Fitting a minibinder to a GST C-terminal domain

An arginine stands out on this target site, a positive charge in a mostly helical surface rich in aromatic and aliphatic side chains. The target was a GST C-terminal domain-containing protein from Zhongshania marina, and the binder was a 94-residue helical miniprotein. All structures and binding outcomes here came from computation, and none from experiment.

Target sequence: MHYLSLQIINWAGFVERLLFFEQYSHEPYIATLRFWISILKDKQANLSQIEQRMPLGYAALNVMESHLKDRDFFAGNAYSVADIALYAYTHVAEEGEYDLSTYKHIKRWFSRIESQAAYMPIVKI

Starting binder: SKYFNLYLFLEILMTVAKLYSNPDGKVEKKLALAIMKGVAKMEKKVIGKPPESYEEYEKIIDKMDKNKDGLVSRKEVKKELKKIKKKVKKKIKQ

Backbone model:
């Protein structure tokens, strides 16, 4: 396993993935449902918004799952800050009532990120 | 909202602290700042967020290093998360 560098992240390849983030705004749906359901504990008061947003969070998870089918990490085969940002909300998405049981590539990706922290020194950005 | 965006950044910082802290539960402040700056650059590139939000977050991270030893603890990140959760809750109820 090797060090992460933000300056090695291919900005042209990152722009290619821009549609992925812009269209499926992972943070606003996954994190918002978790906030309403587990942090506010106010599911019933927000039920209409939860029902509207739940499919959008699954759409983002489905794109993540498909992307990770052939890749170890989101910026290709290199661990980057994109993985850290996505992992921050994805690994607790079940607290927003997302069922991750069928997302085997995402779950293997969790293990890869967690093992990076155990074996790799912290990477300068 | 501004408060919810800060909540989101603090959850990423908490994840950084959980992944990279030493056995004392502390992470080097310079590493945390470098990671969060990288996230902010990625977010600007992907979704067009302005860089001014990072300057605000940098000040918050600097204040977490109260004894100026260059370390940020998971406890202090949790404390800031608790504060921002209260602000977000109050804003939603308005």
């Amino acid at each position: 396993m090797h060090y992460l560098s933000l300056q090695i992240i291919n900005w042209a390849g990152f722009v290619e993935r821009l549609l992925f983030f812009e269209q499926y705004s992972h943070e606003p749906y996954i994190a918002t449902l978790r906030f309403w359901i587990s942090i506010l504990k106010d599911k019933q008061a927000n039920l209409s918004q939860i029902e509207q947003r739940m499919p959008l969070g699954y759409a983002a998870l489905n794109v993540m799952e498909s992307h990770l089918k052939d890749r170890d990490f989101f910026a290709g085969n290199a661990y980057s800050v994109a993985d850290i940002a996505l992992y921050a909300y994805t690994h607790v998405a079940e607290e927003g009532e997302y069922d991750l049981s069928t997302y085997k590539h995402i779950k293997r990706w969790f293990s890869r990120i967690e093992s990076q922290a155990a074996y790799m020194p912290i990477v300068k950005i | 909202s501004k408060y919810f965006n800060l909540y989101l950044f603090l959850e990423i910082l908490m994840t950084v602290a959980k992944l990279y802290s030493n056995p004392d539960g502390k992470v080097e402040k310079k590493l945390a700042l470098a990671i969060m700056k990288g996230v902010a650059k990625m977010e600007k590139k992907v979704i067009g967020k302005p860089p001014e939000s990072y300057e605000e977050y940098e000040k918050i991270i600097d204040k977490m290093d109260k004894n100026k030893d260059g370390l940020v603890s998971r406890k202090e990140v949790k404390k800031e998360l608790k504060k921002i959760k209260k602000k977000v809750k109050k804003k939603i109820k308005q």

Binder helix 1 initially ran from the target's Phe35 and Arg34, past Tyr89 and Tyr87, to Ala117. Helix 2 covered the target's Val81 to Ala85, and helix 4 lay against Phe35, Ile39 and Leu40. Every swap was made in the binder and compared with the baseline, the best design up to that point.

The first trial combined E11V and E43H. Glu11, in helix 1, formed a salt bridge with target Arg34 and touched Tyr89, while Glu43, in helix 2, had no stable partner. The pair was predicted to be strongly deleterious, and no reliable pose emerged. Valine cannot pair with arginine's charge, a plausible cause, although the histidine may have contributed.

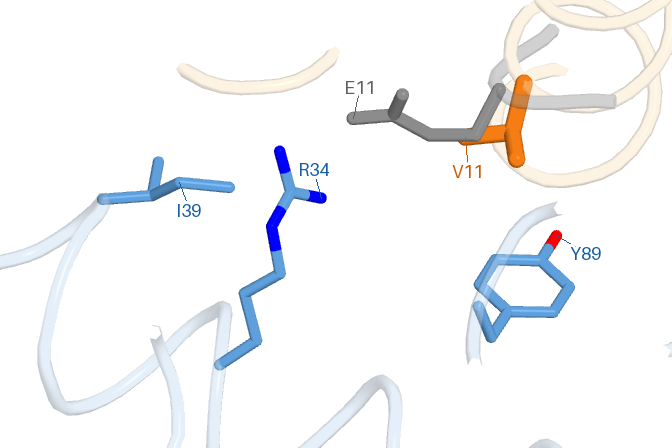
E11V overlaid on the earlier pose near target Arg34 and Tyr89, with the old side chain gray, the new one orange and target residues blue. The close-ups each come from a single predicted structure, whose polar contacts are dashed; a bond that most other predictions lack is treated as absent in the text.

Trial 2 made A34N and M42F in helix 2. Ala34 lacked a regular contact, and Met42 rested on target Val81 and Ala82. The modelled interface improved, and both swaps entered the baseline. The binder shifted, with Phe42 meeting target Trp11, Ala82 and Ala85 while Asn34 stayed unengaged. A flat ring may cover small alanines better than flexible methionine does, but neither swap was tested alone.

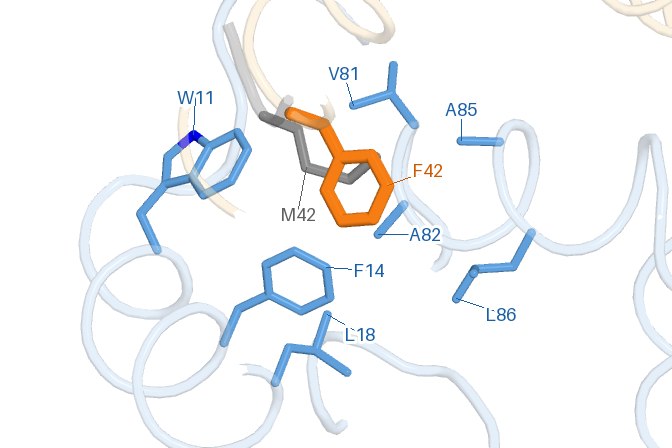
M42F near target Trp11, Ala82 and Ala85.

Trial 3, L31V, shortened a helix 2 leucine that touched target Tyr3. It was computed to be unfavorable. The pose moved and Val31 found no lasting partner, suggesting that valine lacked the reach.

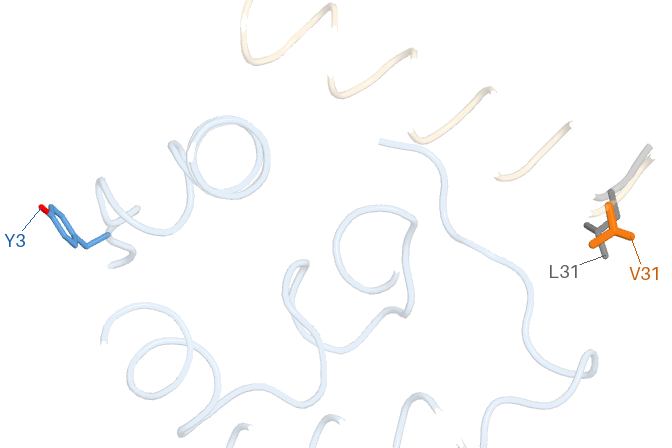
L31V beside target Tyr3.

In trial 4, N34D put a negative charge where Asn34 had made no consistent contact. The swap was predicted to be beneficial and was kept. Asp34 had no stable partner in this model either, although neighboring Ile35 gained target Ile122. The contacts did not directly explain the result.

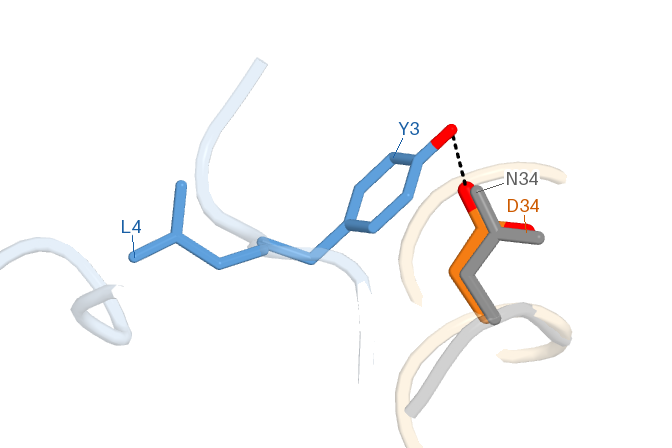
N34D with target Tyr3 and Leu4.

Trial 5 enlarged two helix 2 residues through V39F and F42W. Val39 had touched target Ala85, and Phe42 had touched Trp11, Ala82, Ala85 and Leu86. The modelled interface deteriorated sharply, leaving no dependable pose. Two larger side chains over the same patch probably crowded it.

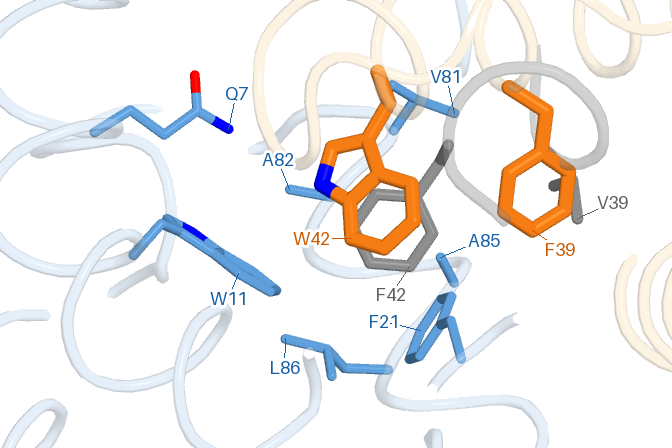
F42W and V39F around target Trp11, Ala82 and Ala85.

Trial 6 brought K30M, G38V and K41F to helix 2. Neither lysine engaged the target regularly, and Gly38 just grazed target Val81. The set was predicted to impair binding severely, and the binder could not be placed with confidence. Valine may not have fitted where glycine allowed a close approach, but the three effects were inseparable.

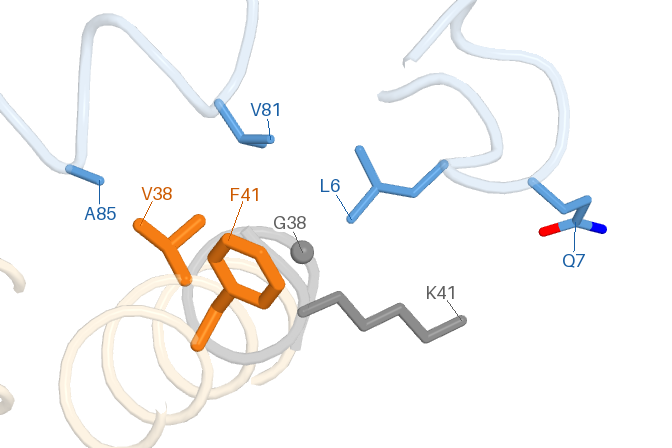
G38V and K41F overlaid on the earlier pose near target Val81 and Ala85.

Trial 7 paired D34R, at the unpartnered aspartate, with F42Y, at the ring lying on target Trp11, Ala82, Ala85 and Leu86. This was computed to be highly unfavorable. In a shifted pose, Arg34 of the binder touched target Ile125, and Tyr42 left its patch for Glu16 and Leu19, hydrogen bonding to the Glu16 backbone. Binder Ile12 also lost target Ala88. Either the reversed charge or the added hydroxyl could have displaced the binder.

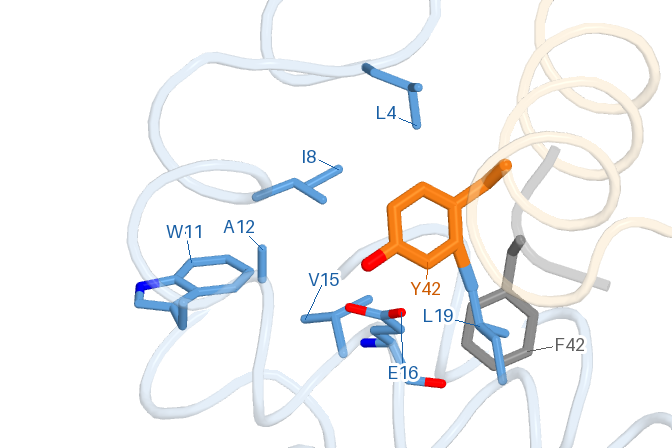
F42Y near target Glu16 and Leu19.

Trial 8 was E11L alone, replacing the salt-bridge partner of target Arg34. It was predicted to be strongly deleterious, with no trustworthy pose. Leucine is close to glutamate in size but uncharged, so the result pointed to the charge pairing as an anchor.

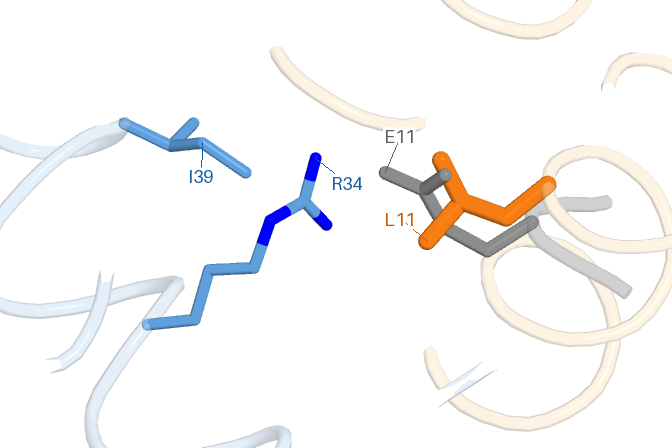
E11L overlaid on the earlier pose near target Arg34 and Ile39.

Trial 9 altered helix 1 with L8Y, I12V and L19Y. Leu8 had touched target Tyr89, Ile12 had touched Ala88 and Tyr89, and Leu19 had sat among Tyr87, Ile113 and Ala117. The modelled interface deteriorated greatly and no pose was well defined. Adding two rings while trimming an isoleucine perhaps spoiled the fit of this helix face.

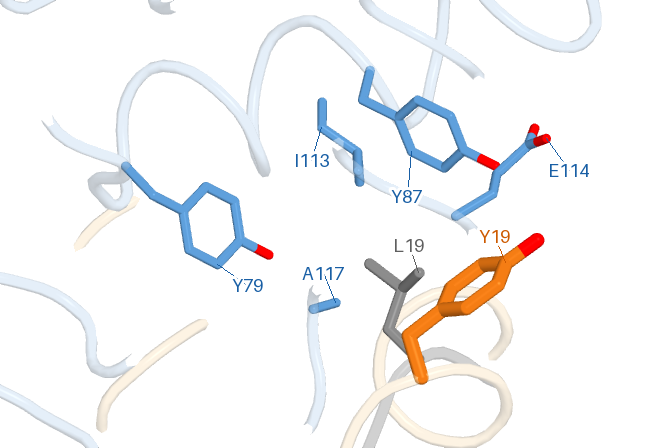
L19Y overlaid on the earlier pose among target Tyr87, Ile113 and Ala117.

Trial 10 combined K30E, I47L and K85V. In helix 2, Lys30 had no fixed partner and Ile47 brushed target Ser25; in helix 4, Lys85 lay on target Ile39. The set was predicted to improve binding and became the baseline. Val85 touched both Phe35 and Ile39 of the target, Leu47 skimmed Phe21 and Tyr24, and Glu30 remained free. Binder Val39 gained target Val81, while Tyr7 lost Ile39. Valine plausibly suited the nonpolar patch better than lysine, though the credit belonged to the set.

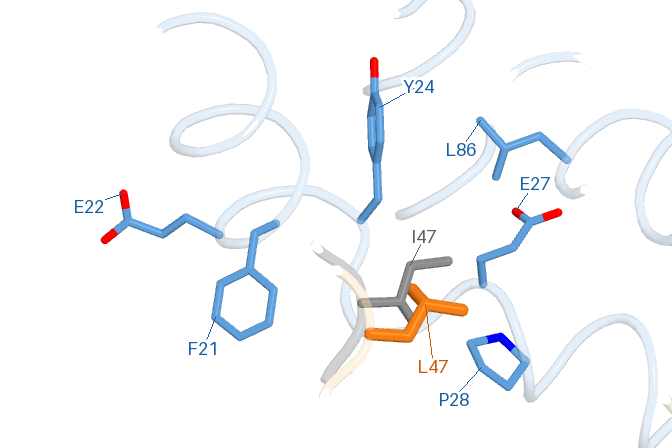
I47L near target Phe21 and Tyr24.

Trial 11 lengthened two valines with V39M and V85L. Val39 had rested on target Val81 and Ala85, and Val85 on Phe35 and Ile39. The outcome was computed to be unfavorable. Leu85 kept the same partners, but Met39 traded target Val81 for Ile84, and binder Phe42 lost Ala82 and Ala85. The longer methionine may have lifted the nearby ring away.

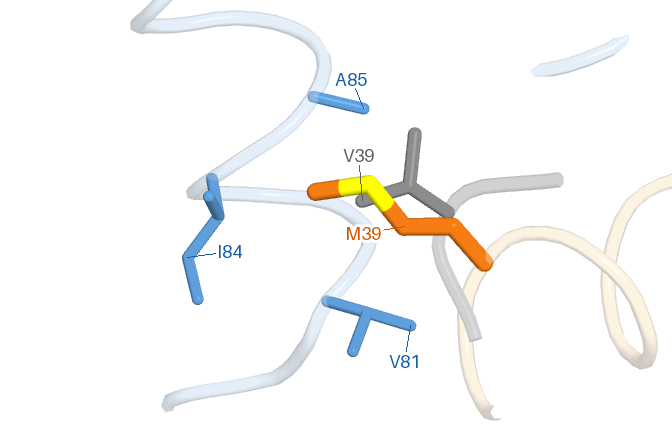
V39M with target Val81, Ile84 and Ala85.

Trial 12 joined E11M and F42Q. Glu11 had paired with target Arg34, and Phe42 by then touched Phe20, Ala82, Ala85 and Ile125. The swaps were predicted to impair binding badly, yielding no credible pose. Losing the charge pair or putting a polar amide on a nonpolar patch could each account for this.

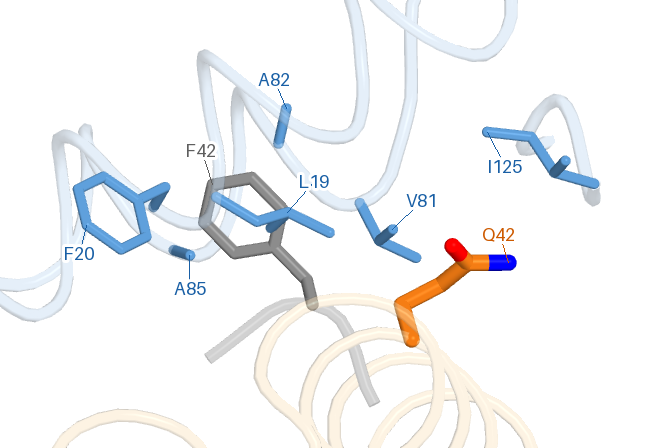
F42Q near target Phe20, Ala82, Ala85 and Ile125.

Trial 13 made Y20K and L47F. Tyr20, in helix 1, hydrogen bonded to target Tyr79 and covered Ala117 and Ala118, while Leu47 lightly touched Phe21 and Tyr24. The modelled interface deteriorated markedly. Lys20 only grazed target Ala117, Phe47 brushed Pro28, and the shifted binder lost helix 2 contacts with Val81, Ile84 and Ile122. Lysine probably could not replace tyrosine's combination of flat surface and hydroxyl, though L47F may have shared the blame.

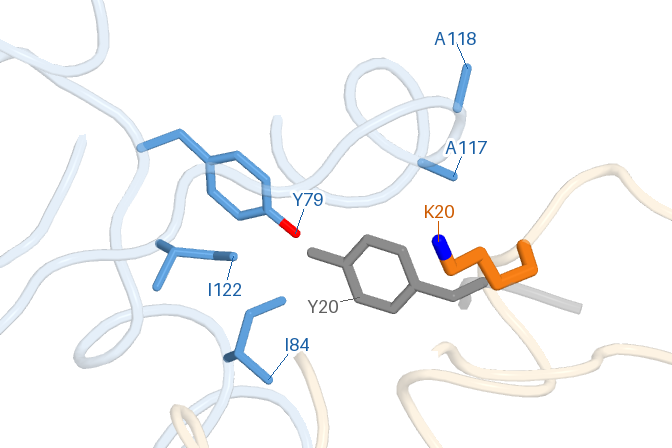
Y20K near target Tyr79, Ala117 and Ala118.

Trial 14 introduced L19W and K45R. Leu19 had nestled among target Tyr87, Ile113 and Ala117, and Lys45, in helix 2, had only slight contact with Arg17. The pair was computed to be very unfavorable. Trp19 reached target Tyr79, Ile84, Tyr87 and Ile113, and Arg45 met Trp11. However, the pose moved, binder Thr15 lost target Ala88, and Tyr20 lost Ala117 and Ala118. The large ring seemed to gain contacts at its neighbors' expense.

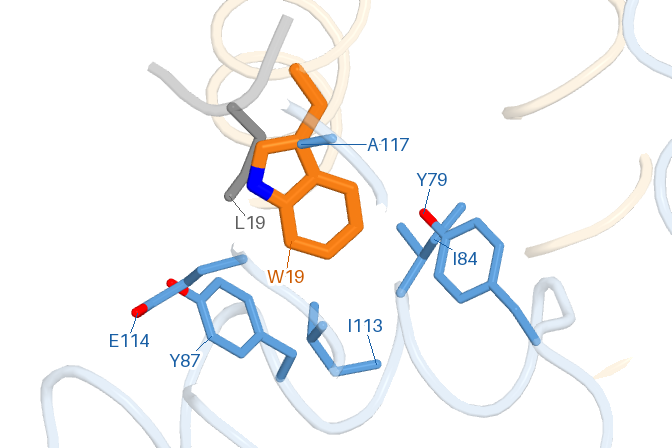
L19W among target Tyr79, Ile84, Tyr87 and Ile113.

Trial 15 combined E11Y, F42Y and K45D. The old residues had, respectively, paired with target Arg34, covered Phe20, Ala82, Ala85 and Ile125, and grazed Arg17. The set was predicted to be severely deleterious. As the binder shifted, Tyr11 hydrogen bonded to target Arg34 and touched Ala88 and Val92, Tyr42 retained only the alanines, and Asp45 had no stable partner. A neutral hydrogen bond may be a poor substitute for the salt bridge, although the other swaps confounded the comparison.

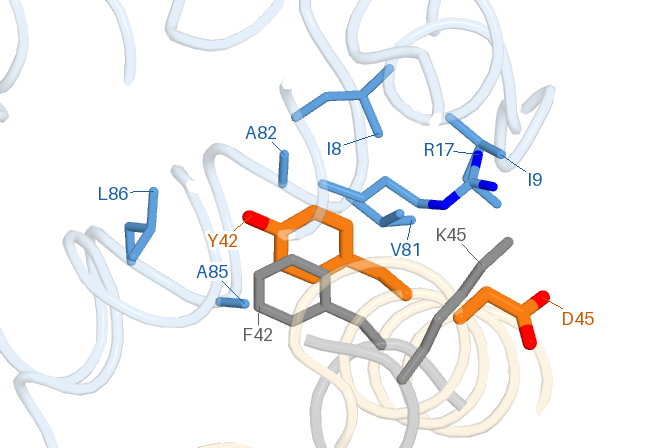
F42Y and K45D with target Arg17, Ala82 and Ala85.

Trial 16, Y7N, replaced a helix 1 ring lying against target Phe35. The modelled interface deteriorated drastically, and the binder had no reliable placement. Small, polar asparagine presumably could not supply the aromatic packing.

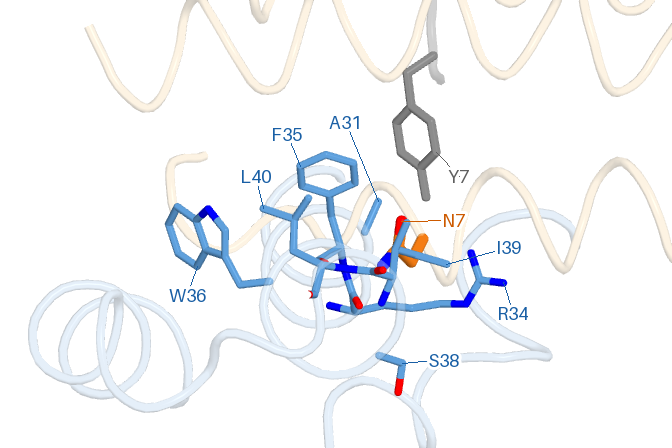
Y7N overlaid on the earlier pose near target Arg34, Phe35 and Ile39.

Trial 17, I12K, placed a charge where Ile12 touched target Ala88 and Tyr89. It was predicted to impair binding greatly. Lys12 kept those partners and formed salt bridges with target Glu22 and Glu27, but the binder shifted and helix 2 lost contacts with Val81, Ile84 and Ile122. The new charge pairs apparently drew it away from better nonpolar packing.

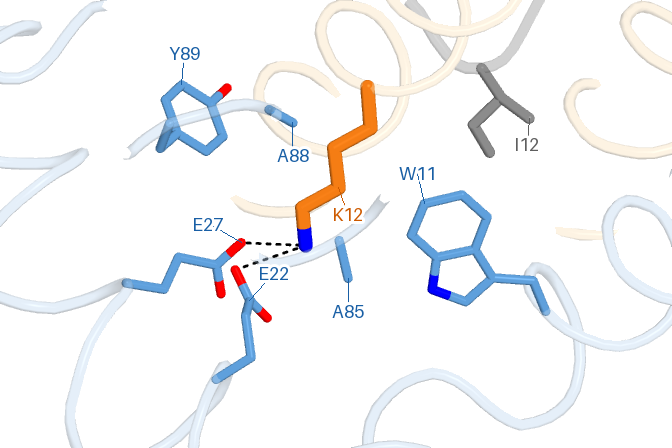
I12K near target Glu22, Glu27 and Tyr89, with the old binder overlaid on the new pose.

Trial 18 made I12T, L19A and V88A. Ile12 had touched target Ala88 and Tyr89, Leu19 had touched Tyr87, Ile113 and Ala117, and Val88, in helix 4, had touched Phe35. The result was computed to be strongly unfavorable, with no convincing pose. Removing nonpolar surface at three places probably left too little packing.

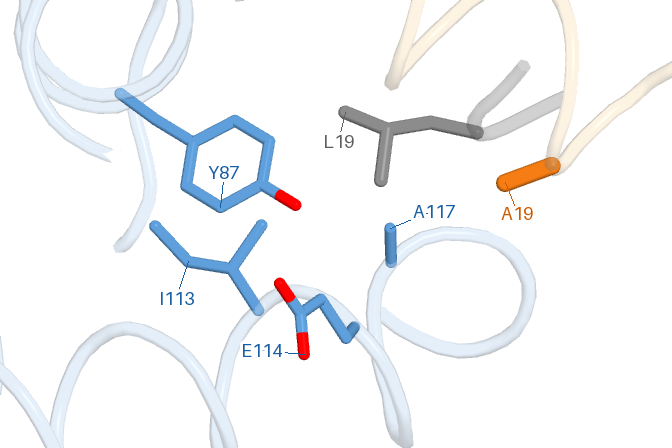
L19A overlaid on the earlier pose among target Tyr87, Ile113 and Ala117.

The best design was therefore the baseline from trial 10, carrying K30E, A34D, M42F, I47L and K85V. It was predicted to bind far better than the start, with a confidently modelled interface. In its final model, binder Asp34 formed a salt bridge with target Lys124, and Glu43 hydrogen bonded to Tyr89.

Final binder: SKYFNLYLFLEILMTVAKLYSNPDGKVEKELALDIMKGVAKFEKKVLGKPPESYEEYEKIIDKMDKNKDGLVSRKEVKKELKKIVKKVKKKIKQ

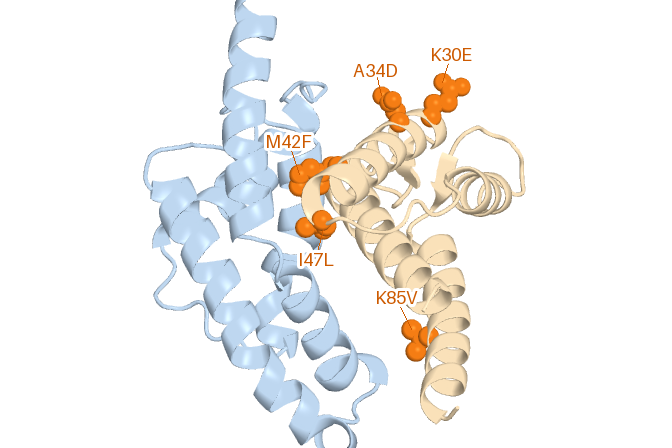
The final complex, with the target pale blue, the binder pale orange and side chains that differ from the start as orange spheres.

For this target, the predictions favored glutamate at binder position 11 facing target Arg34, an aromatic ring at 7 against Phe35, and isoleucine at 12 over Ala88 and Tyr89. They also preferred aspartate to asparagine at 34, and leucine to valine at 31. Single swaps supported each of these. Less directly, combined swaps favored leucine at 19 among target Tyr87, Ile113 and Ala117, tyrosine at 20 beside Tyr79, valine at 39 and phenylalanine at 42 over the patch around Ala85, and valine at 85 against Phe35 and Ile39. The predictions argued against neutralizing position 11, putting polar groups on the nonpolar patches, enlarging residues 19, 38, 39 or 42, and gaining new contacts at the cost of the established packing.